Tuning a nanobody against acyl-coenzyme A thioesterase 13

The target is acyl-coenzyme A thioesterase 13 from Malvaceae: MEGEKLPRISRKGIQEYLNKEMPHVELQNITAKGLIIDHARKGFVRCTFIIPPSASDAHGNWQVGAIATIVDIVASMAICTETAIIRGNVTMDYNISYYSSAKIQEEVEIVAKVVGNKGKLSSTRVEVKKKDDGELIAIAKQWTASNEFRAPWINHPSKL

The starting nanobody, numbered sequentially, is: EVQLVESGGGLVKPGGSLRLSCAASGFKIRYNTMAWFRQAPGKEREFVSKIDSDGITEYADSVKGRFTISRDNAKNSLYLQMNSLRAEDTAVYYCARERLYDGKRKYIWGQGTLVTVSS

Predicted starting complex, target first:
Amino acid sequence: MEGEKLPRISRKGIQEYLNKEMPHVELQNITAKGLIIDHARKGFVRCTFIIPPSASDAHGNWQVGAIATIVDIVASMAICTETAIIRGNVTMDYNISYYSSAKIQEEVEIVAKVVGNKGKLSSTRVEVKKKDDGELIAIAKQWTASNEFRAPWINHPSKL
Amino acid sequence: EVQLVESGGGLVKPGGSLRLSCAASGFKIRYNTMAWFRQAPGKEREFVSKIDSDGITEYADSVKGRFTISRDNAKNSLYLQMNSLRAEDTAVYYCARERLYDGKRKYIWGQGTLVTVSS
Repeated sequence: MEGEKLPRISRKGIQEYLNKEMPHVELQNITAKGLIIDHARKGFVRCTFIIPPSASDAHGNWQVGAIATIVDIVASMAICTETAIIRGNVTMDYNISYYSSAKIQEEVEIVAKVVGNKGKLSSTRVEVKKKDDGELIAIAKQWTASNEFRAPWINHPSKL
Repeated sequence: EVQLVESGGGLVKPGGSLRLSCAASGFKIRYNTMAWFRQAPGKEREFVSKIDSDGITEYADSVKGRFTISRDNAKNSLYLQMNSLRAEDTAVYYCARERLYDGKRKYIWGQGTLVTVSS
């Protein structure tokens, strides 16, 4: 599958891409709709998210699979800030540790950082915390392989 | 319960300085975007400054270079250092916590502290 290029590598450009509804991204739409990009810079993305009922278990807790899905999405956004490739990366290894739960309508912060690059591989660390008190919800580390295709037209990130 | 309590307002001559404080409780400012707004008599509340959880600051053009926002995470307090004060800076100053709901910014406000700049 060819990677999709982000026309602008900026907070606004990433946010616009994330708001776009696309075929074959229904899991993203269920788990991550309403995700707000607060800040983006090379190798770094910080997001705010309010937990919707659709991503919660029967007890009103944010479902661990939904957390894993949104973490993968935000990690891809962080990689995009370095490569301009927003889709077409393949997660090769993914570890997520859960430390606490969060409820429907709680506001959380999701921070993803690129911590290393080796050839086609990128390593990211993602932390998920409650915004009221900073309580740690989850920490993830993943290795992502780029699609072999890299577009030669990576555009300037300064426009929007 | 979230509370924001401003202090440090008062009467000051033009060219003078004041430091406003905002004590926060019920949440930790470290993980939140915090802001100062002001409202002059007969005018709408207007943005003054904000600081996000990364420490990145933003200022209204009218105060840039004269006002400095800062915070002390250990004291859970937000500050506004106001220098080179002018008569047009006279207003009630509000501490605010920014929240996002359905893509819109909403604010939790303090009660405000009055700053009067006059001879």

Nothing here is measured: all structures and effects on binding are a model's predictions.

Trial 1 is F27->K + S53->Y. The binder's F27, in CDR1, rests against target D132, while S53, in CDR2, hydrogen-bonds to target R46 and E109. The pair is predicted to diminish binding sharply. No reliable pose emerges, though tyrosine may be too bulky for the serine's place.

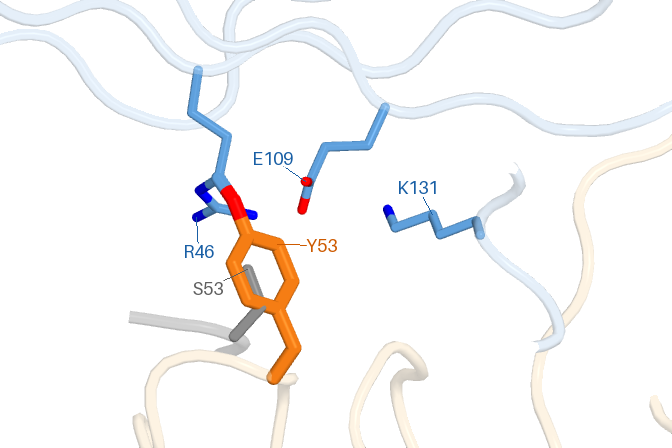
S53->Y near target R46, E109 and K131, with the old side chain gray, the new one orange and target residues blue. Here and below, any dashes link polar atoms that lie close in one sampled model; the discussion ignores those that don't recur across predictions.

Trial 2, S53->T + L100->F, revisits that serine and changes L100 in CDR3, which touches target I36 and T48. Predicted binding diminishes, and the binder's placement is uncertain. Both replacements keep their chemical character but add bulk, so space may be tight.

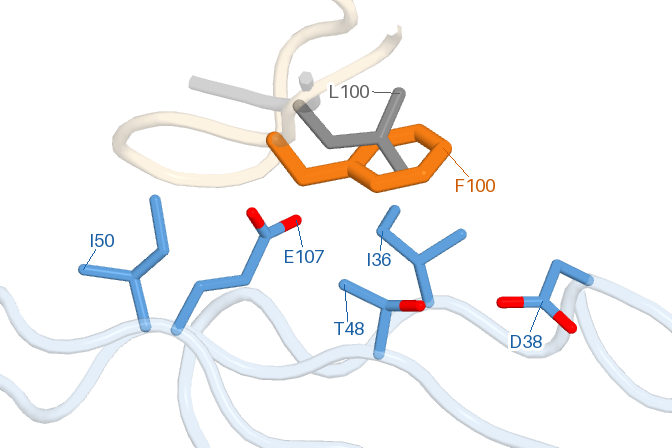
L100->F beside target I36, T48 and I50.

Trial 3 tries R97->N + L100->Q. Besides the leucine, this alters a CDR3 arginine that forms a salt bridge with target D132. Binding is expected to diminish greatly. There is no dependable structure, but a neutral asparagine could not keep that charge pair.

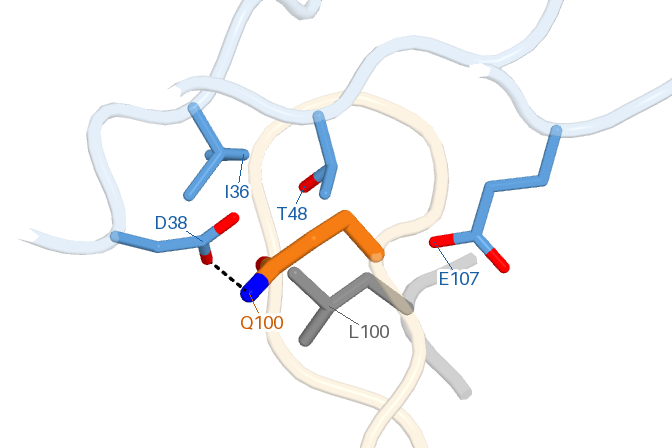
L100->Q near target I36, T48 and E107.

Trial 4, F27->Y + R97->L + L100->Y, changes the same partners of target D132, I36 and T48. It is predicted to diminish binding severely and yields no trustworthy pose. Losing the arginine's charge is again a plausible contributor.

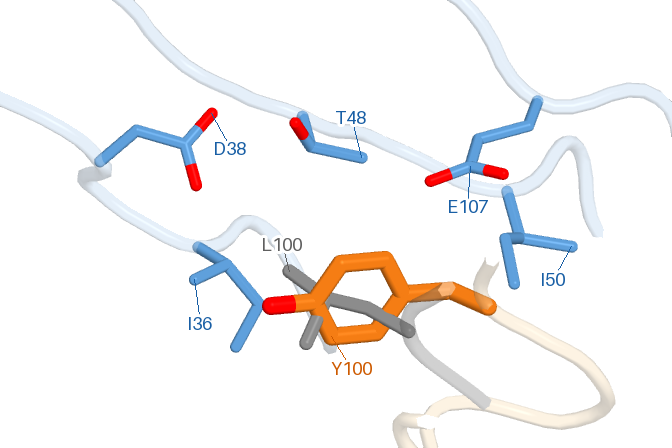
L100->Y laid onto the earlier design's pose, near target I36 and T48.

Trial 5 is K28->T + D52->N + L100->P. Alongside the leucine, it replaces K28, which bonds backbone to backbone with target D132 and touches D133, and D52, which pairs with target R46. Modelled binding diminishes steeply, with no clear pose. A lost charge or a proline-constrained loop could be responsible.

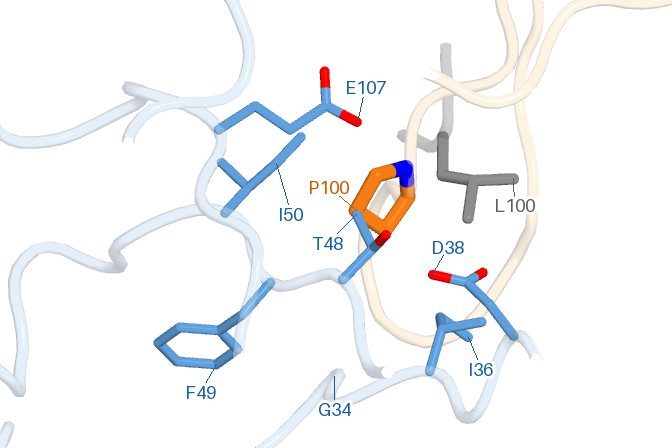
L100->P among target G34, I36, T48 and E107.

Trial 6 is K28->R + L100->N + K106->A. K28 lies against target D132 and D133, and L100 against I36 and T48, while K106 in CDR3 has no lasting contact. The combination is predicted to boost binding and succeeds the starting design as the incumbent.

R28 keeps the backbone bond. N100 still touches target I36, but now hydrogen-bonds to the backbones of G34 and T48, and through its own backbone to E107. Binder Y31 gains a backbone bond to target K131, and binder R105 settles against I36. Asparagine's short amide probably satisfies backbone groups that leucine's side chain cannot, although no replacement is isolated here.

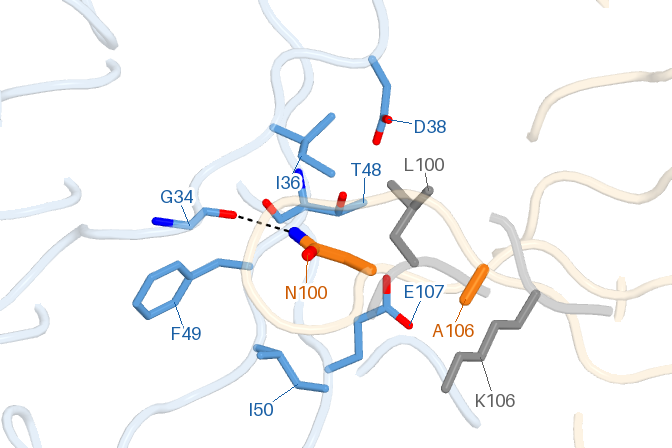
L100->N + K106->A, with target G34, I36, T48 and E107.

Trial 7 makes D52->N + D54->T + Y101->L. Both CDR2 aspartates form salt bridges with target R46, and Y101 has no regular partner. The prediction is greatly diminished binding. The pose is unresolved, but removing the negative charge around R46 is a likely cause.

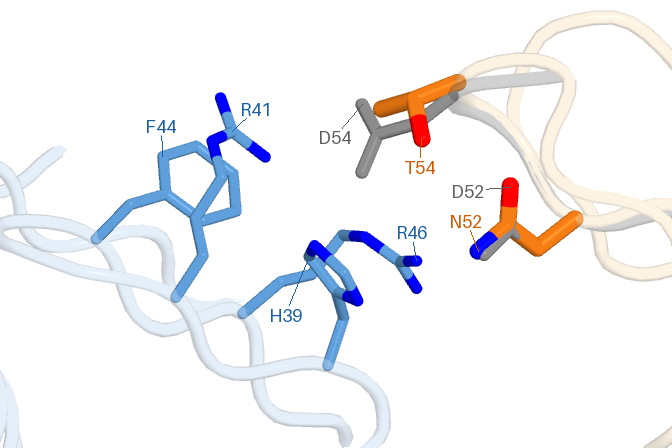
D54->T + D52->N laid onto the earlier design's pose, near target R41, F44 and R46.

Trial 8, T57->I + N100->P, changes a CDR2 threonine with no stable contact and the asparagine bonded to target G34, T48 and E107. It is predicted to diminish binding sharply. I57 stays unengaged, and P100 touches target I36 and T48 without hydrogen bonds. Proline has neither a polar side chain nor a backbone NH, which probably matters here.

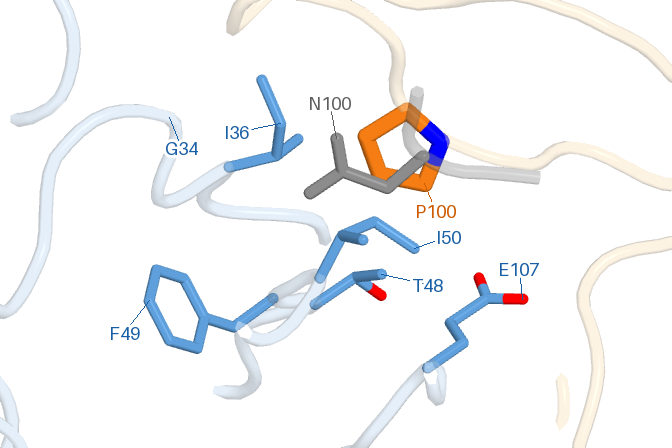
N100->P beside target G34, I36, T48 and E107.

In trial 9, R97->S + R99->K replaces the CDR3 arginines paired with target D132 and E107, respectively. Expected binding diminishes heavily. S97 loses touch with the target, K99 only grazes E107, and binder F27 comes away from D132. The salt bridges seem important, and lysine does not reproduce arginine's in this variant.

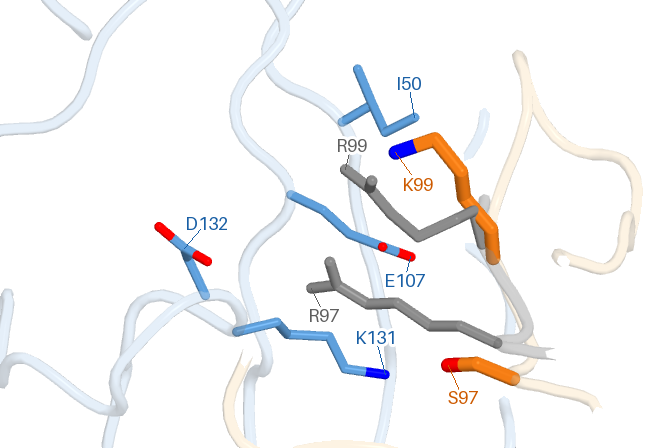
R99->K + R97->S, with target E107 and D132.

Trial 10 is R99->N + Y101->V + R105->Y. R99 pairs with target E107, Y101 has no fixed partner, and R105 lies on target I36 while pairing with D38. Binding is predicted to diminish greatly, and no convincing pose forms. CDR3 may need its positive charges opposite these acids.

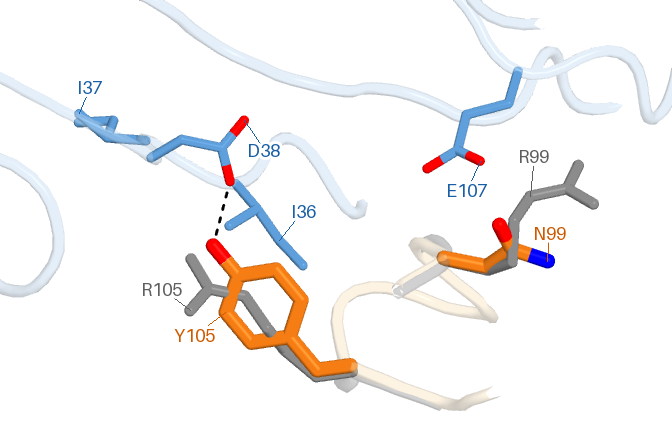
R105->Y + R99->N near target I36, D38 and E107.

Trial 11, N100->W + Y101->F + G103->Y, alters the hydrogen-bonding asparagine, its unengaged neighbor and a glycine that brushes target G34 and I36. Computed binding diminishes severely. Without a reliable structure, crowding by the new rings and loss of the amide are only plausible explanations.

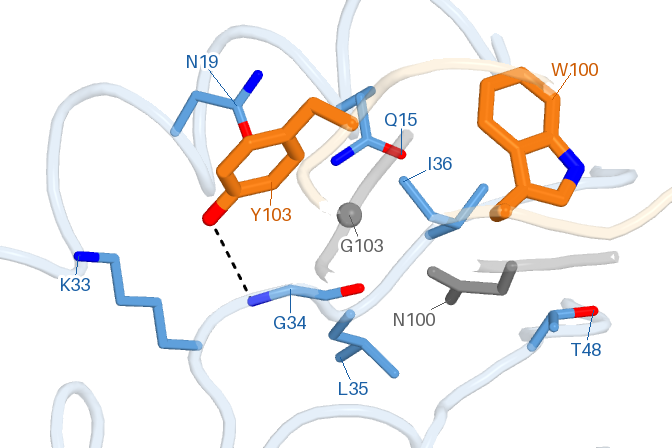
N100->W + G103->Y near target G34, L35, I36 and T48.

Trial 12 is R30->Q + D54->E. R30 in CDR1 makes no lasting contact, and D54 pairs with target R46. These replacements are predicted to boost binding, and both pass into the new incumbent. Q30 remains unengaged, while E54 bridges target R41 as well as R46 and lies against F44. Glutamate's extra methylene probably lets the same charge reach both arginines, though Q30 may also contribute.

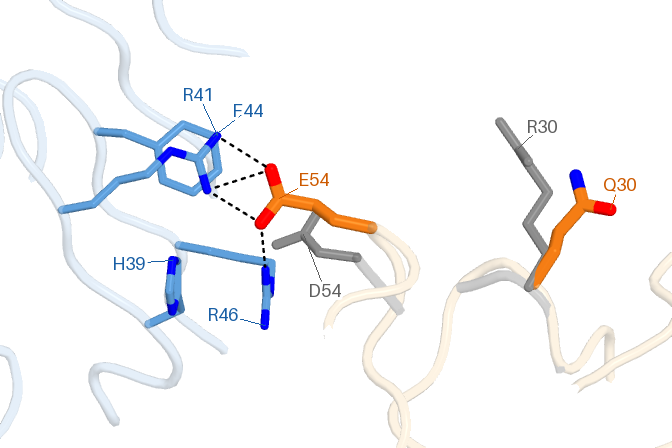
D54->E + R30->Q, with target R41, F44 and R46.

Trial 13 tests R28->K + E54->D + N100->L. R28 bonds to the backbone of target D132, E54 engages R41, F44 and R46, and N100 bonds to G34, T48 and E107. Predicted binding diminishes steeply. K28 keeps its backbone bond, but D54 holds only R46. L100 touches target I36, T48, F49 and I50 and keeps the E107 bond, yet loses those to G34 and T48. Broader packing apparently cannot make up for the missing polar contacts.

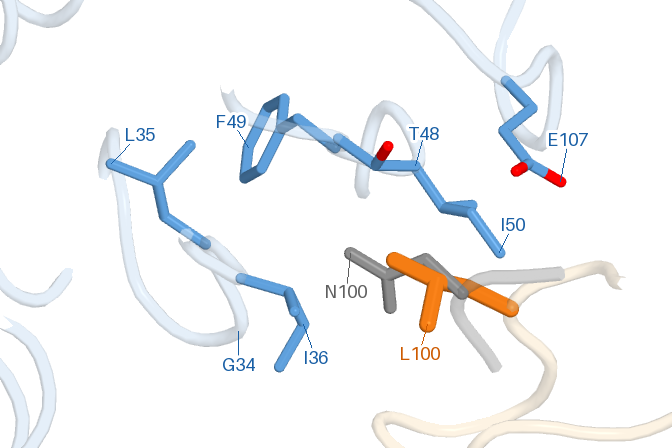
N100->L among target I36, T48, F49 and I50.

Trial 14, G103->N + R105->W, changes the glycine skimming target G34 and I36, and the arginine that touches I36 and pairs with D38 near the target's positive R11. It is predicted to diminish binding strongly. N103 meets G34, and W105 covers I36 and D38 without a salt bridge. That bridge may outweigh any repulsion from R11, or the loop may need glycine's flexibility.

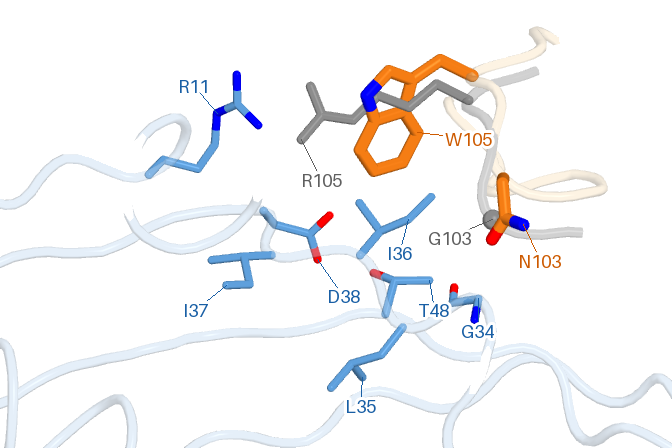
R105->W + G103->N near target R11, G34, I36 and D38.

Trial 15 is T33->E + N100->E + D102->L. T33 lightly touches target K131, D102 grazes G34, and N100 bonds to the target's backbone. Binding is expected to diminish greatly, with no settled pose. One possibility is that E100 is repelled by target E107 while lacking asparagine's hydrogen-bond donor.

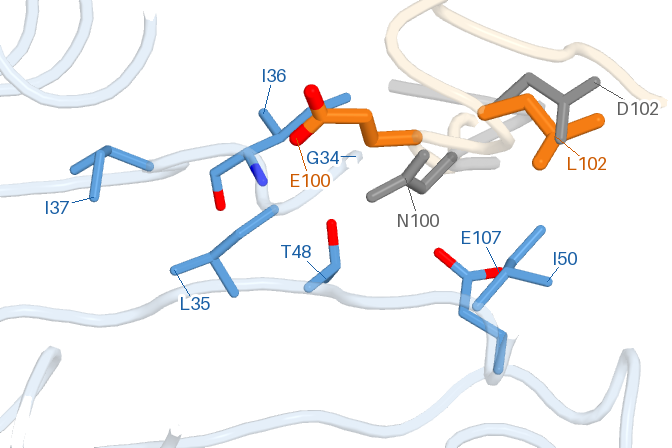
N100->E + D102->L laid onto the earlier design's pose, near target G34, T48 and E107.

Trial 16, E54->D + N100->L, keeps R28 while changing the glutamate on target R41 and R46 and the asparagine on G34 and T48. Modelled binding diminishes sharply. D54 pairs only with R46, and L100 packs without hydrogen bonds. As in trial 13, binder Y31 loses its backbone bond to target K131, and binder R105 leaves I36. E54 and N100 therefore appear important together, though their separate shares are unknown.

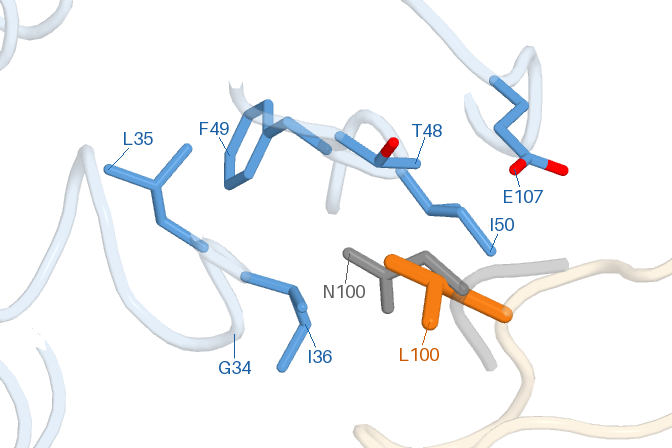
N100->L with target G34, I36, T48 and E107.

The best design is the incumbent from trial 12, carrying K28->R + R30->Q + D54->E + L100->N + K106->A. Together these are predicted to boost binding greatly over the start, with moderate confidence in the modelled interface.

Its sequence is: EVQLVESGGGLVKPGGSLRLSCAASGFRIQYNTMAWFRQAPGKEREFVSKIDSEGITEYADSVKGRFTISRDNAKNSLYLQMNSLRAEDTAVYYCARERNYDGKRAYIWGQGTLVTVSS

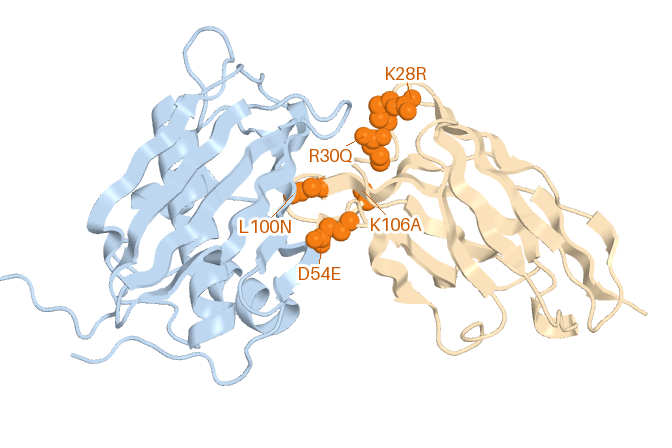
The whole final complex, with the target pale blue, the binder pale orange and side chains that differ from the start as orange spheres.

For this target, the predictions favor matched charges and hydrogen bonds to the backbone. In CDR2, that means aspartate at 52 for target R46, the longer glutamate at 54 for R41 and R46, and a small serine at 53 for E109. In CDR3, they favor arginines at 97, 99 and 105, facing target D132, E107 and D38, and asparagine at 100 to bond with G34 and T48 while resting on I36. In CDR1, aromatic residues at 27 and 31, the backbone at 28 and asparagine at 32 hold the target's K131 to G134 loop.

The predictions disfavor designs that neutralize those salt bridges, enlarge 53 or 103, or put a ring, a hydrophobic residue or a longer polar side chain at 100. Since every replacement comes in a group, these preferences for individual positions remain inferences.